An arginine projects from a loop of the target, a MORN repeat variant from Mucilaginibacter, and meets both CDR1 and CDR3 of the starting nanobody. Around it lies a site built largely of strands.

Target sequence: MKFIYTTFLIFVYCNSFGQKIPDYGLHKVRITDTDRTILAEIIPVNSNPDVQSTLTYYWYATNKVHTLQGGFSGRLLNGAYIETYLNHNNRTQGTFKKGLKDGTWKDWDEHGNLIQVVNWRNGIRSGIFSFFNPDGSLKESGEYRKNELDGPVVFHESRDSSRKIYYNNGKALEGKPRSLFDKVNIFKKKPKPGKGHA

Starting nanobody: QVQLVESGGGLVQPGGSLRLSCAASGFPIGHYAVGWYRQAPGKQRELVARFAEYRPPKYADSVKGRFTISGDNAKNTVYLQMNSLKPEDTAVYYCNAGDRGEPGDDPGGEYWGQGTQVTVSS

Predicted starting complex, target first:
Amino acid sequence: MKFIYTTFLIFVYCNSFGQKIPDYGLHKVRITDTDRTILAEIIPVNSNPDVQSTLTYYWYATNKVHTLQGGFSGRLLNGAYIETYLNHNNRTQGTFKKGLKDGTWKDWDEHGNLIQVVNWRNGIRSGIFSFFNPDGSLKESGEYRKNELDGPVVFHESRDSSRKIYYNNGKALEGKPRSLFDKVNIFKKKPKPGKGHA
Amino acid sequence: QVQLVESGGGLVQPGGSLRLSCAASGFPIGHYAVGWYRQAPGKQRELVARFAEYRPPKYADSVKGRFTISGDNAKNTVYLQMNSLKPEDTAVYYCNAGDRGEPGDDPGGEYWGQGTQVTVSS
């Protein structure tokens, strides 16, 4: 604790500086469109982050959410993003960081069925994805690495039938990649006929 | 690595029909929102139709009721059926695959085709 007039001025500045302006939704927007309602958070202060030419940015301007690869011309989306259908069912939920999709993104159909879950990191598809049939059963799953499919993608054709397509850096392979575990047959599912690998 | 290839353009008489195809390679097209955009000489590129499997398709007002967008994940292809064609539909048509962000009118997509010419004249 300081004991002189300089300490007193620091206390006054610290008191003023220590009280952040409350966020009463000044950085939140509500957009009602013909087919949906959007609740989104926007960047508190216009800043110009380093823009990457290959990434898709989301920003707010003129009561609309805009998208552009490699640029923006408004307030970047930042924080929670929620869309609902006009019947109030969930449509889309996710998070933006400085205009870029980040974290887990979920999409529903108009009837309230979860249709997909996709993971993002700094505007790049990264991690597990799952697509669902309207009855809630798994339709397709796999993993993205740096926006590209990597590893097995599983397609569920029925309760007892599935097939795999293996990807390396977004390119489909003509069969299951060999691994040490395939030689010991521990958790191997049978490959579907016609993949071209013996 | 990633490509979109349009086909099915050509010369057609007014009132005729064409079916455009957009075949994707290097990624599953069902993981994206796919749209058709068009650009006539001296005009800005405009949305024609946009499709994502789990949402109603979006159409430009000028083509509603005449054009239909659809997809075939097994063929990794999206189609634009164009009926009752008019001279004002003359343009280069581009396929676009992008994120499912809204509004879908903005051309924020990651992948573009090279375009296919559609000419409607007698």

All structures and outcomes here are a model's predictions, and none comes from an experiment. Numbering is sequential along each chain and follows no antibody scheme. Each design is built on and compared with the reference, the best design so far. Mutated residues belong to the binder, and the partners they contact belong to the target.

## Design 1: Y54K

Tyr54, in CDR2, rests against the target's Ile115. Replacing it with lysine is predicted to weaken binding. Lys54 reaches Ile115 and Pro134 but forms no salt bridge, so it may surrender the ring's packing for little return. The starting nanobody remains the reference.

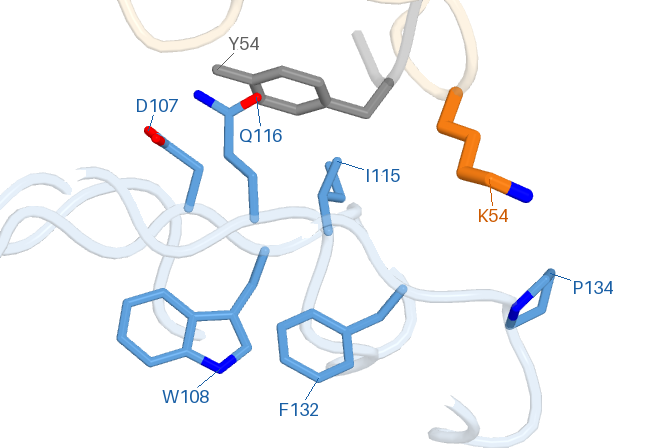
Y54K near the target's Ile115 and Pro134, with the old side chain gray, the new one orange and target residues blue. Only one of the repeated predictions is pictured each time, with dashes for its possible hydrogen bonds; only those that persist from model to model count as bonds in the text.

## Design 2: Y32Q/R55W

Tyr32 in CDR1 lies against the target's Arg125, while Arg55 in CDR2 pairs with Asp107 and hydrogen-bonds to Thr92 and the Arg91 backbone. The predicted effect is negative, and both mutations are dropped. Gln32 only grazes Arg125, and Trp55 exchanges a polar network for contact with Ile115. Either loss could be responsible.

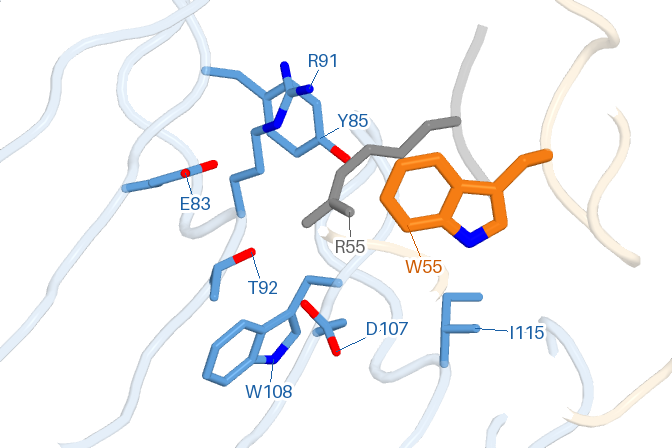
R55W among the target's Arg91, Thr92, Asp107 and Ile115.

## Design 3: P56I

Pro56 in CDR2 sits against the target's Glu110. The isoleucine variant is inferior by the score and is set aside. It keeps that contact, so the interface offers no clear explanation; proline's rigidity may help shape the loop.

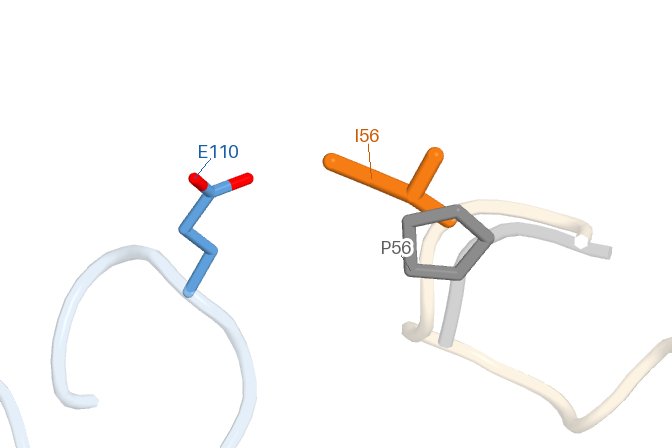
P56I beside the target's Glu110.

## Design 4: Y54R/E110Q

Tyr54 contacts Ile115, and the binder's Glu110, in CDR3, forms a salt bridge with Arg125. This design is expected to be a stronger binder and becomes the reference. Gln110 loses the bridge, but Arg54 pairs with Asp109, packs against Ile115 and Pro134, and hydrogen-bonds to the backbone of Asn113, Leu114 and Phe132. Unlike lysine's amine, the broad guanidinium group can span these acceptors. That plausibly explains the gain, although neither mutation is tested alone.

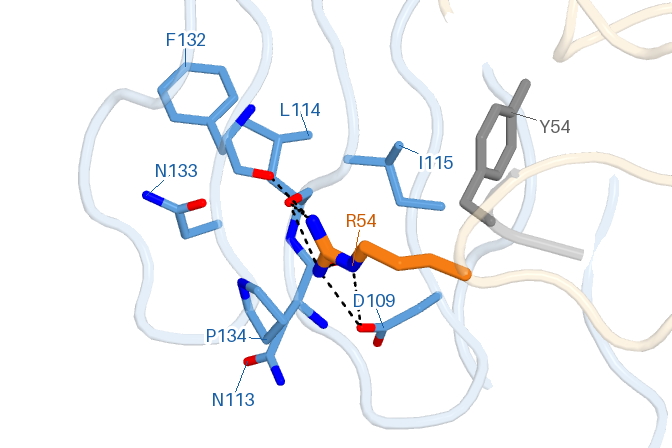
Y54R with the target's Asp109, Asn113, Leu114, Ile115, Phe132 and Pro134.

## Design 5: P107L

The binder's Pro107, in CDR3, just brushes Thr67. Leucine leaves the score essentially unchanged and is not adopted. It packs against His66, but the binder's Asp106 loses its hydrogen bond to that histidine, and the two effects may cancel.

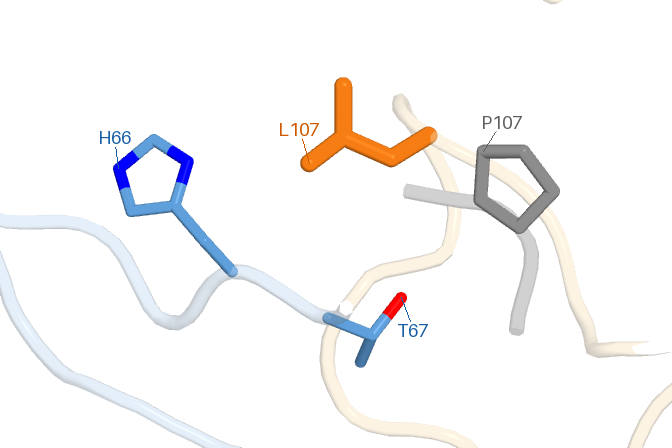
P107L next to the target's His66 and Thr67.

## Design 6: K58R/Y111F

The binder's Lys58 in CDR2 skims Asp33, Thr34 and Asp35, and Tyr111 in CDR3 skims Asn147. The predicted effect is neutral, so the reference stands. Arg58 gains a salt bridge to Asp35, perhaps offset by the like charge of the target's nearby Arg36. Phe111 makes no lasting contact.

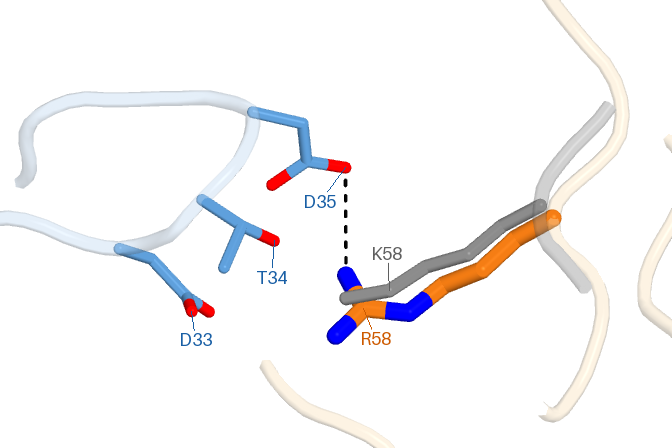
K58R by the target's Asp33, Thr34 and Asp35.

## Design 7: P28F/R54T

Pro28 in CDR1 leans on Leu149, and Arg54 holds Asp109 and the neighboring target backbone. The pair is expected to hurt badly and is rejected. Phe28 finds no stable partner, while Thr54 touches Ile115 and Gln116 without arginine's polar bonds. Threonine is probably too short, though both mutations may contribute.

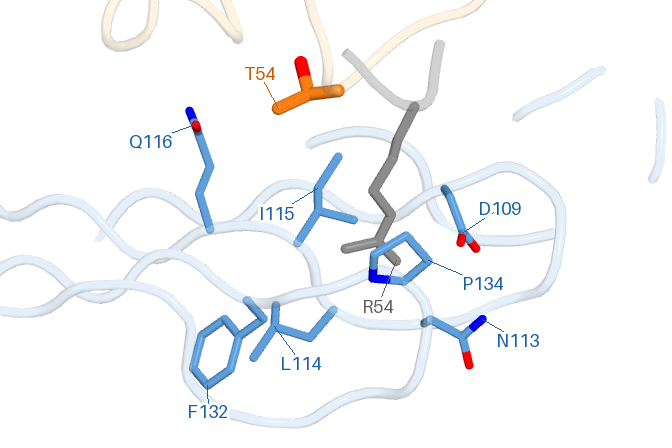
R54T with the target's Asp109, Ile115 and Gln116.

## Design 8: G30M/R54H

Gly30 in CDR1 has marginal contact with Phe131, whereas Arg54 is extensively bonded around Asp109. The design is far inferior by the score, and neither mutation is kept. Met30 settles on nothing, and His54 retains only the Ile115 contact. Histidine, shorter and mostly uncharged, seems a poor substitute for arginine.

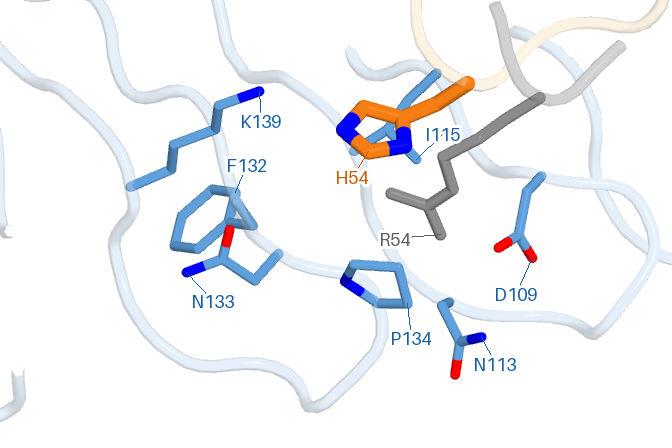
R54H near the target's Asp109, Ile115 and Pro134.

## Design 9: D105N

Asp105 in CDR3 has no consistent target partner. Asparagine is expected to make little difference and is not retained. It too stays unengaged, suggesting that this charge matters little in the present pose.

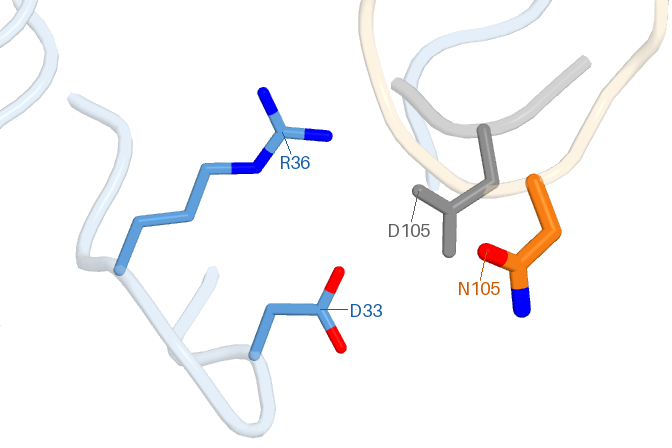
D105N with the target's Asp33 and Arg36.

## Design 10: P107G/Q110E

Pro107 lightly touches Thr67, and Gln110 lightly touches Gln69 and Arg125. Predicted binding stays about level, as does the choice of reference. Gly107 remains peripheral. The binder's restored Glu110 bridges to Arg125, but its Asp99 loses a bridge to the same arginine, so one acid may simply displace another.

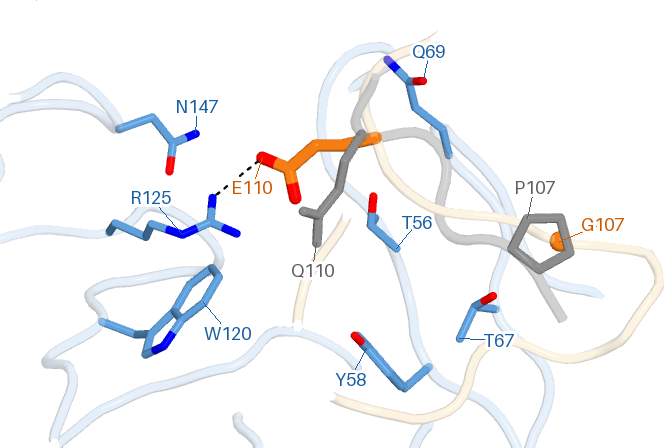
Q110E and P107G with the target's Thr67, Gln69 and Arg125.

## Design 11: R100P/P103A

In CDR3, Arg100 hydrogen-bonds to Gln116, and Pro103 packs against the target's Tyr58 and Val65. The score hardly moves, and the mutations are left behind. Pro100 loses the hydrogen bond and Ala103 keeps only Val65, which suggests that the lost contacts carry little weight in this pose.

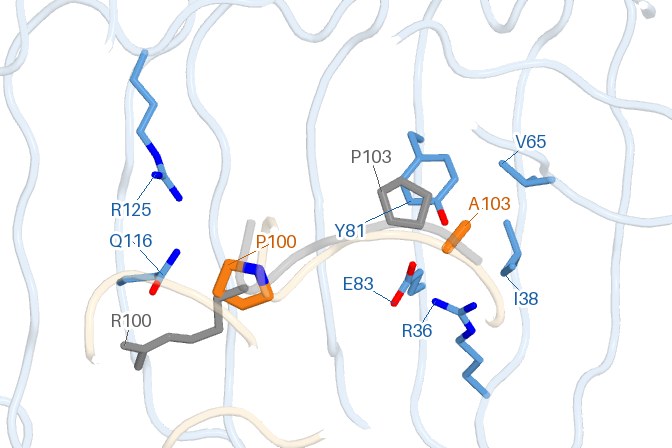
P103A and R100P with the target's Val65, Gln116 and Arg125.

## Design 12: G30R

Gly30 makes only glancing contact with Phe131. Arginine here is predicted to strengthen binding, and this design becomes the reference. Arg30 forms a salt bridge with Glu140 and lies against Phe155, while the binder's Tyr32 gains a hydrogen bond to Arg125. Given methionine's failure to engage, the benefit probably needs positive charge as well as length.

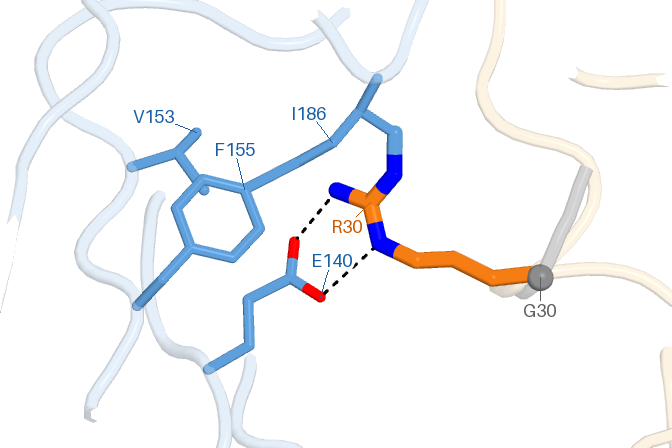
G30R beside the target's Glu140 and Phe155.

## Design 13: E53P

Glu53 in CDR2 forms a salt bridge with Lys139. Proline has a negative predicted effect and is discarded. It sits loosely by Ile115, and the binder's Pro28 slips off Leu149. The missing charge pair is the likely cost, though proline may also strain the loop.

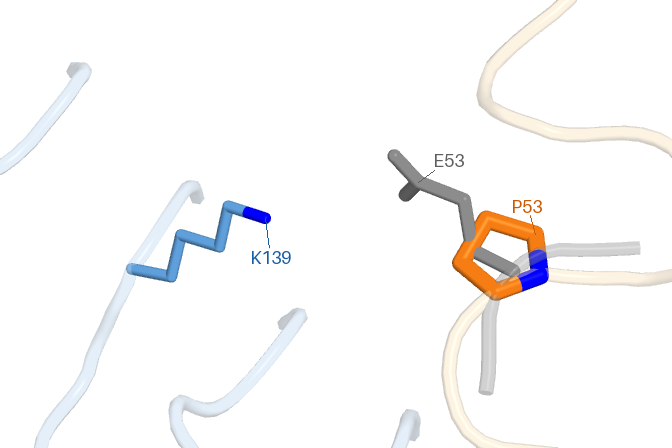
E53P near the target's Lys139.

## Design 14: R54G/P107L

Arg54 binds Asp109 and the nearby backbone, while Pro107 scarcely reaches Thr67. The result is expected to be a weaker binder and is not kept. Leu107 again meets His66, but Gly54 has no side chain to sustain arginine's network. Since P107L alone was neutral earlier, glycine is the likelier cause.

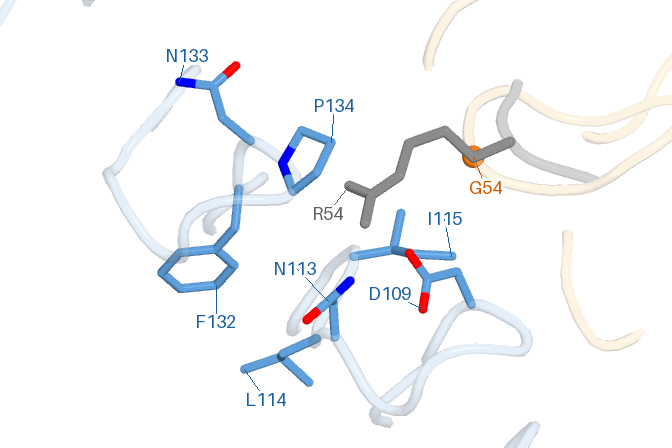
R54G with the target's Asp109, Leu114, Ile115 and Phe132.

## Design 15: R54N/D99W

Arg54 anchors CDR2 at Asp109, and Asp99 in CDR3 pairs with Lys101, hydrogen-bonds to the target's Tyr58 and touches Trp120. These mutations are expected to hurt, so the reference holds. The pose shifts, with Trp99 against Val118, Trp120, Arg125 and Tyr144, and Asn54 only skirting Ile115 and Gln116. The added packing apparently cannot repay the polar bonds lost at both positions.

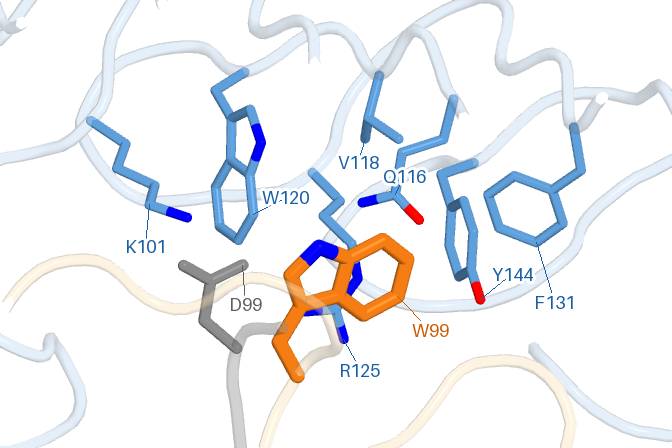
D99W among the target's Lys101, Val118, Trp120, Arg125 and Tyr144.

## Design 16: Q110K

In the current reference, Gln110 hydrogen-bonds to Arg125. Lysine is predicted neither to help nor to hurt and is not adopted. It makes only faint contact with Gln69 and Asn147. With acid, amide and base faring similarly, this position appears tolerant.

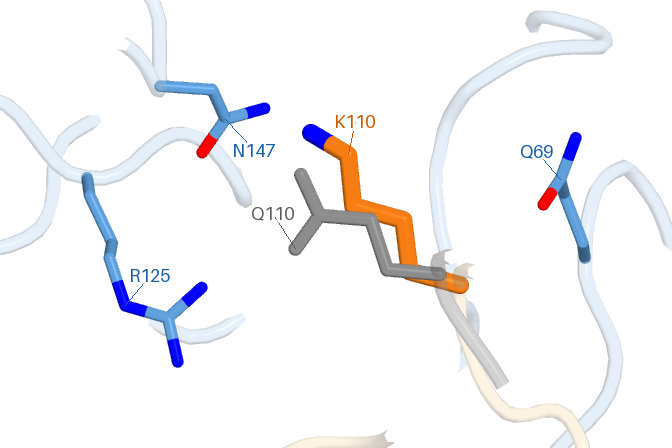
Q110K with the target's Gln69, Arg125 and Asn147.

## Design 17: R30L/P56L

Arg30 engages Glu140 and Phe155, and Pro56 rests on the target's Glu110. Binding is predicted to weaken, and both leucines are rejected. The pose moves, leaving Leu30 loosely near Phe131 and Leu56 almost clear of its partner. Both losses agree with the earlier single mutations, but their shares cannot be separated.

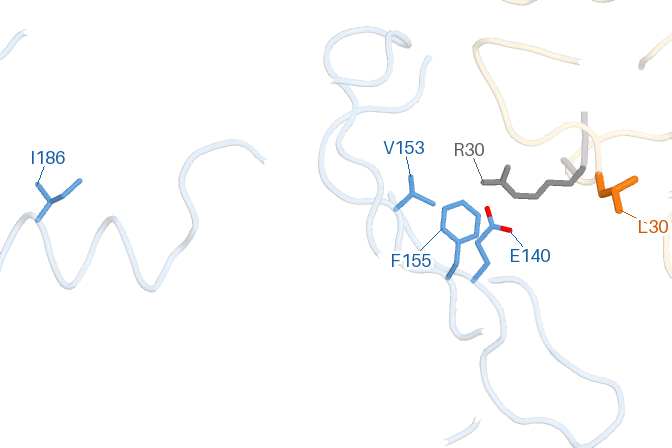
R30L near the target's Glu140 and Phe155.

## Design 18: E102G/P107L

In CDR3, Glu102 packs against Thr67, which Pro107 only grazes. This design is superior by the score and becomes the reference. In a shifted pose, the Gly102 backbone hydrogen-bonds to the target's Asp107, and the binder's Leu107 lies across Tyr58, Val65, His66 and Thr67. Glycine may free the loop to seat a leucine that brought no gain alone, although E102G is never tested separately.

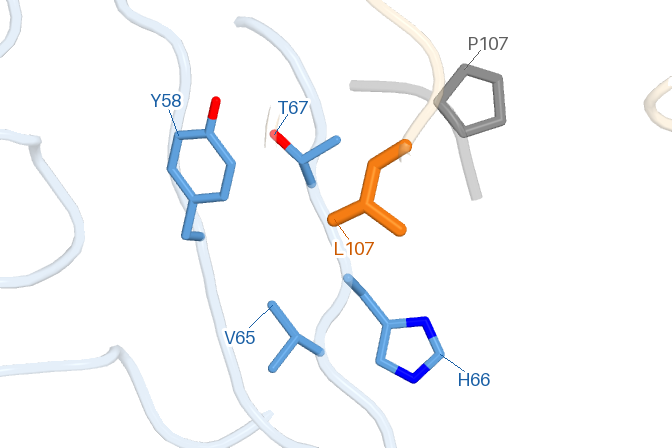
P107L with the target's Tyr58, Val65, His66 and Thr67, the old binder superposed on the new pose.

## What the predictions favor

Design 18 is the best overall, carrying G30R/Y54R/E102G/P107L/E110Q. It is far superior to the start by the score, and its interface is predicted with confidence.

Final nanobody: QVQLVESGGGLVQPGGSLRLSCAASGFPIRHYAVGWYRQAPGKQRELVARFAERRPPKYADSVKGRFTISGDNAKNTVYLQMNSLKPEDTAVYYCNAGDRGGPGDDLGGQYWGQGTQVTVSS

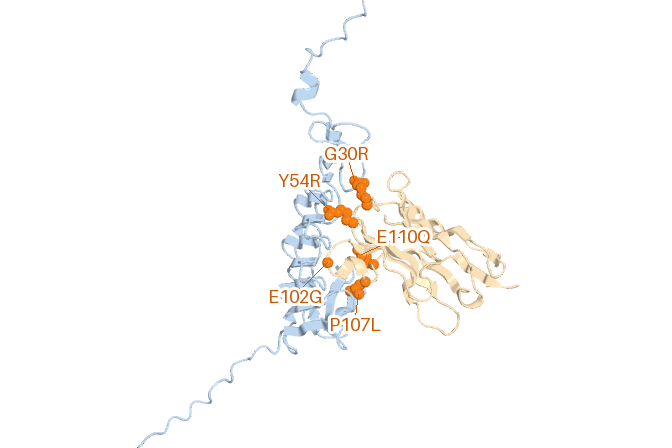
The final complex, with the target pale blue, the binder pale orange and side chains that differ from the start as orange spheres.

The predictions favor arginine at binder positions 30 and 54, where a long, positive side chain reaches the target's Glu140 and Asp109, respectively, while packing on nonpolar neighbors. Position 54 also bonds to the target's backbone, and every design with another residue there fares worse. CDR2 further favors an acid at 53 for the target's Lys139, proline at 56 and probably arginine at 55 for the target's Asp107.

In CDR1, the binder's His31 is never varied, but it sits among the target's Phe129, Phe131 and Tyr144, and the binder's Pro28 and Tyr32 supply packing that seems worth keeping. In CDR3, the predictions favor glycine at 102 together with leucine at 107, which covers the strand surface around the target's Val65, while the binder's Asp99 pairs with the target's Arg125. Binder positions 105 and 110 appear permissive in the poses tested. The changes to avoid are those that exchange a well-placed charged side chain for a shorter or purely hydrophobic one, or that remove the proline at 56.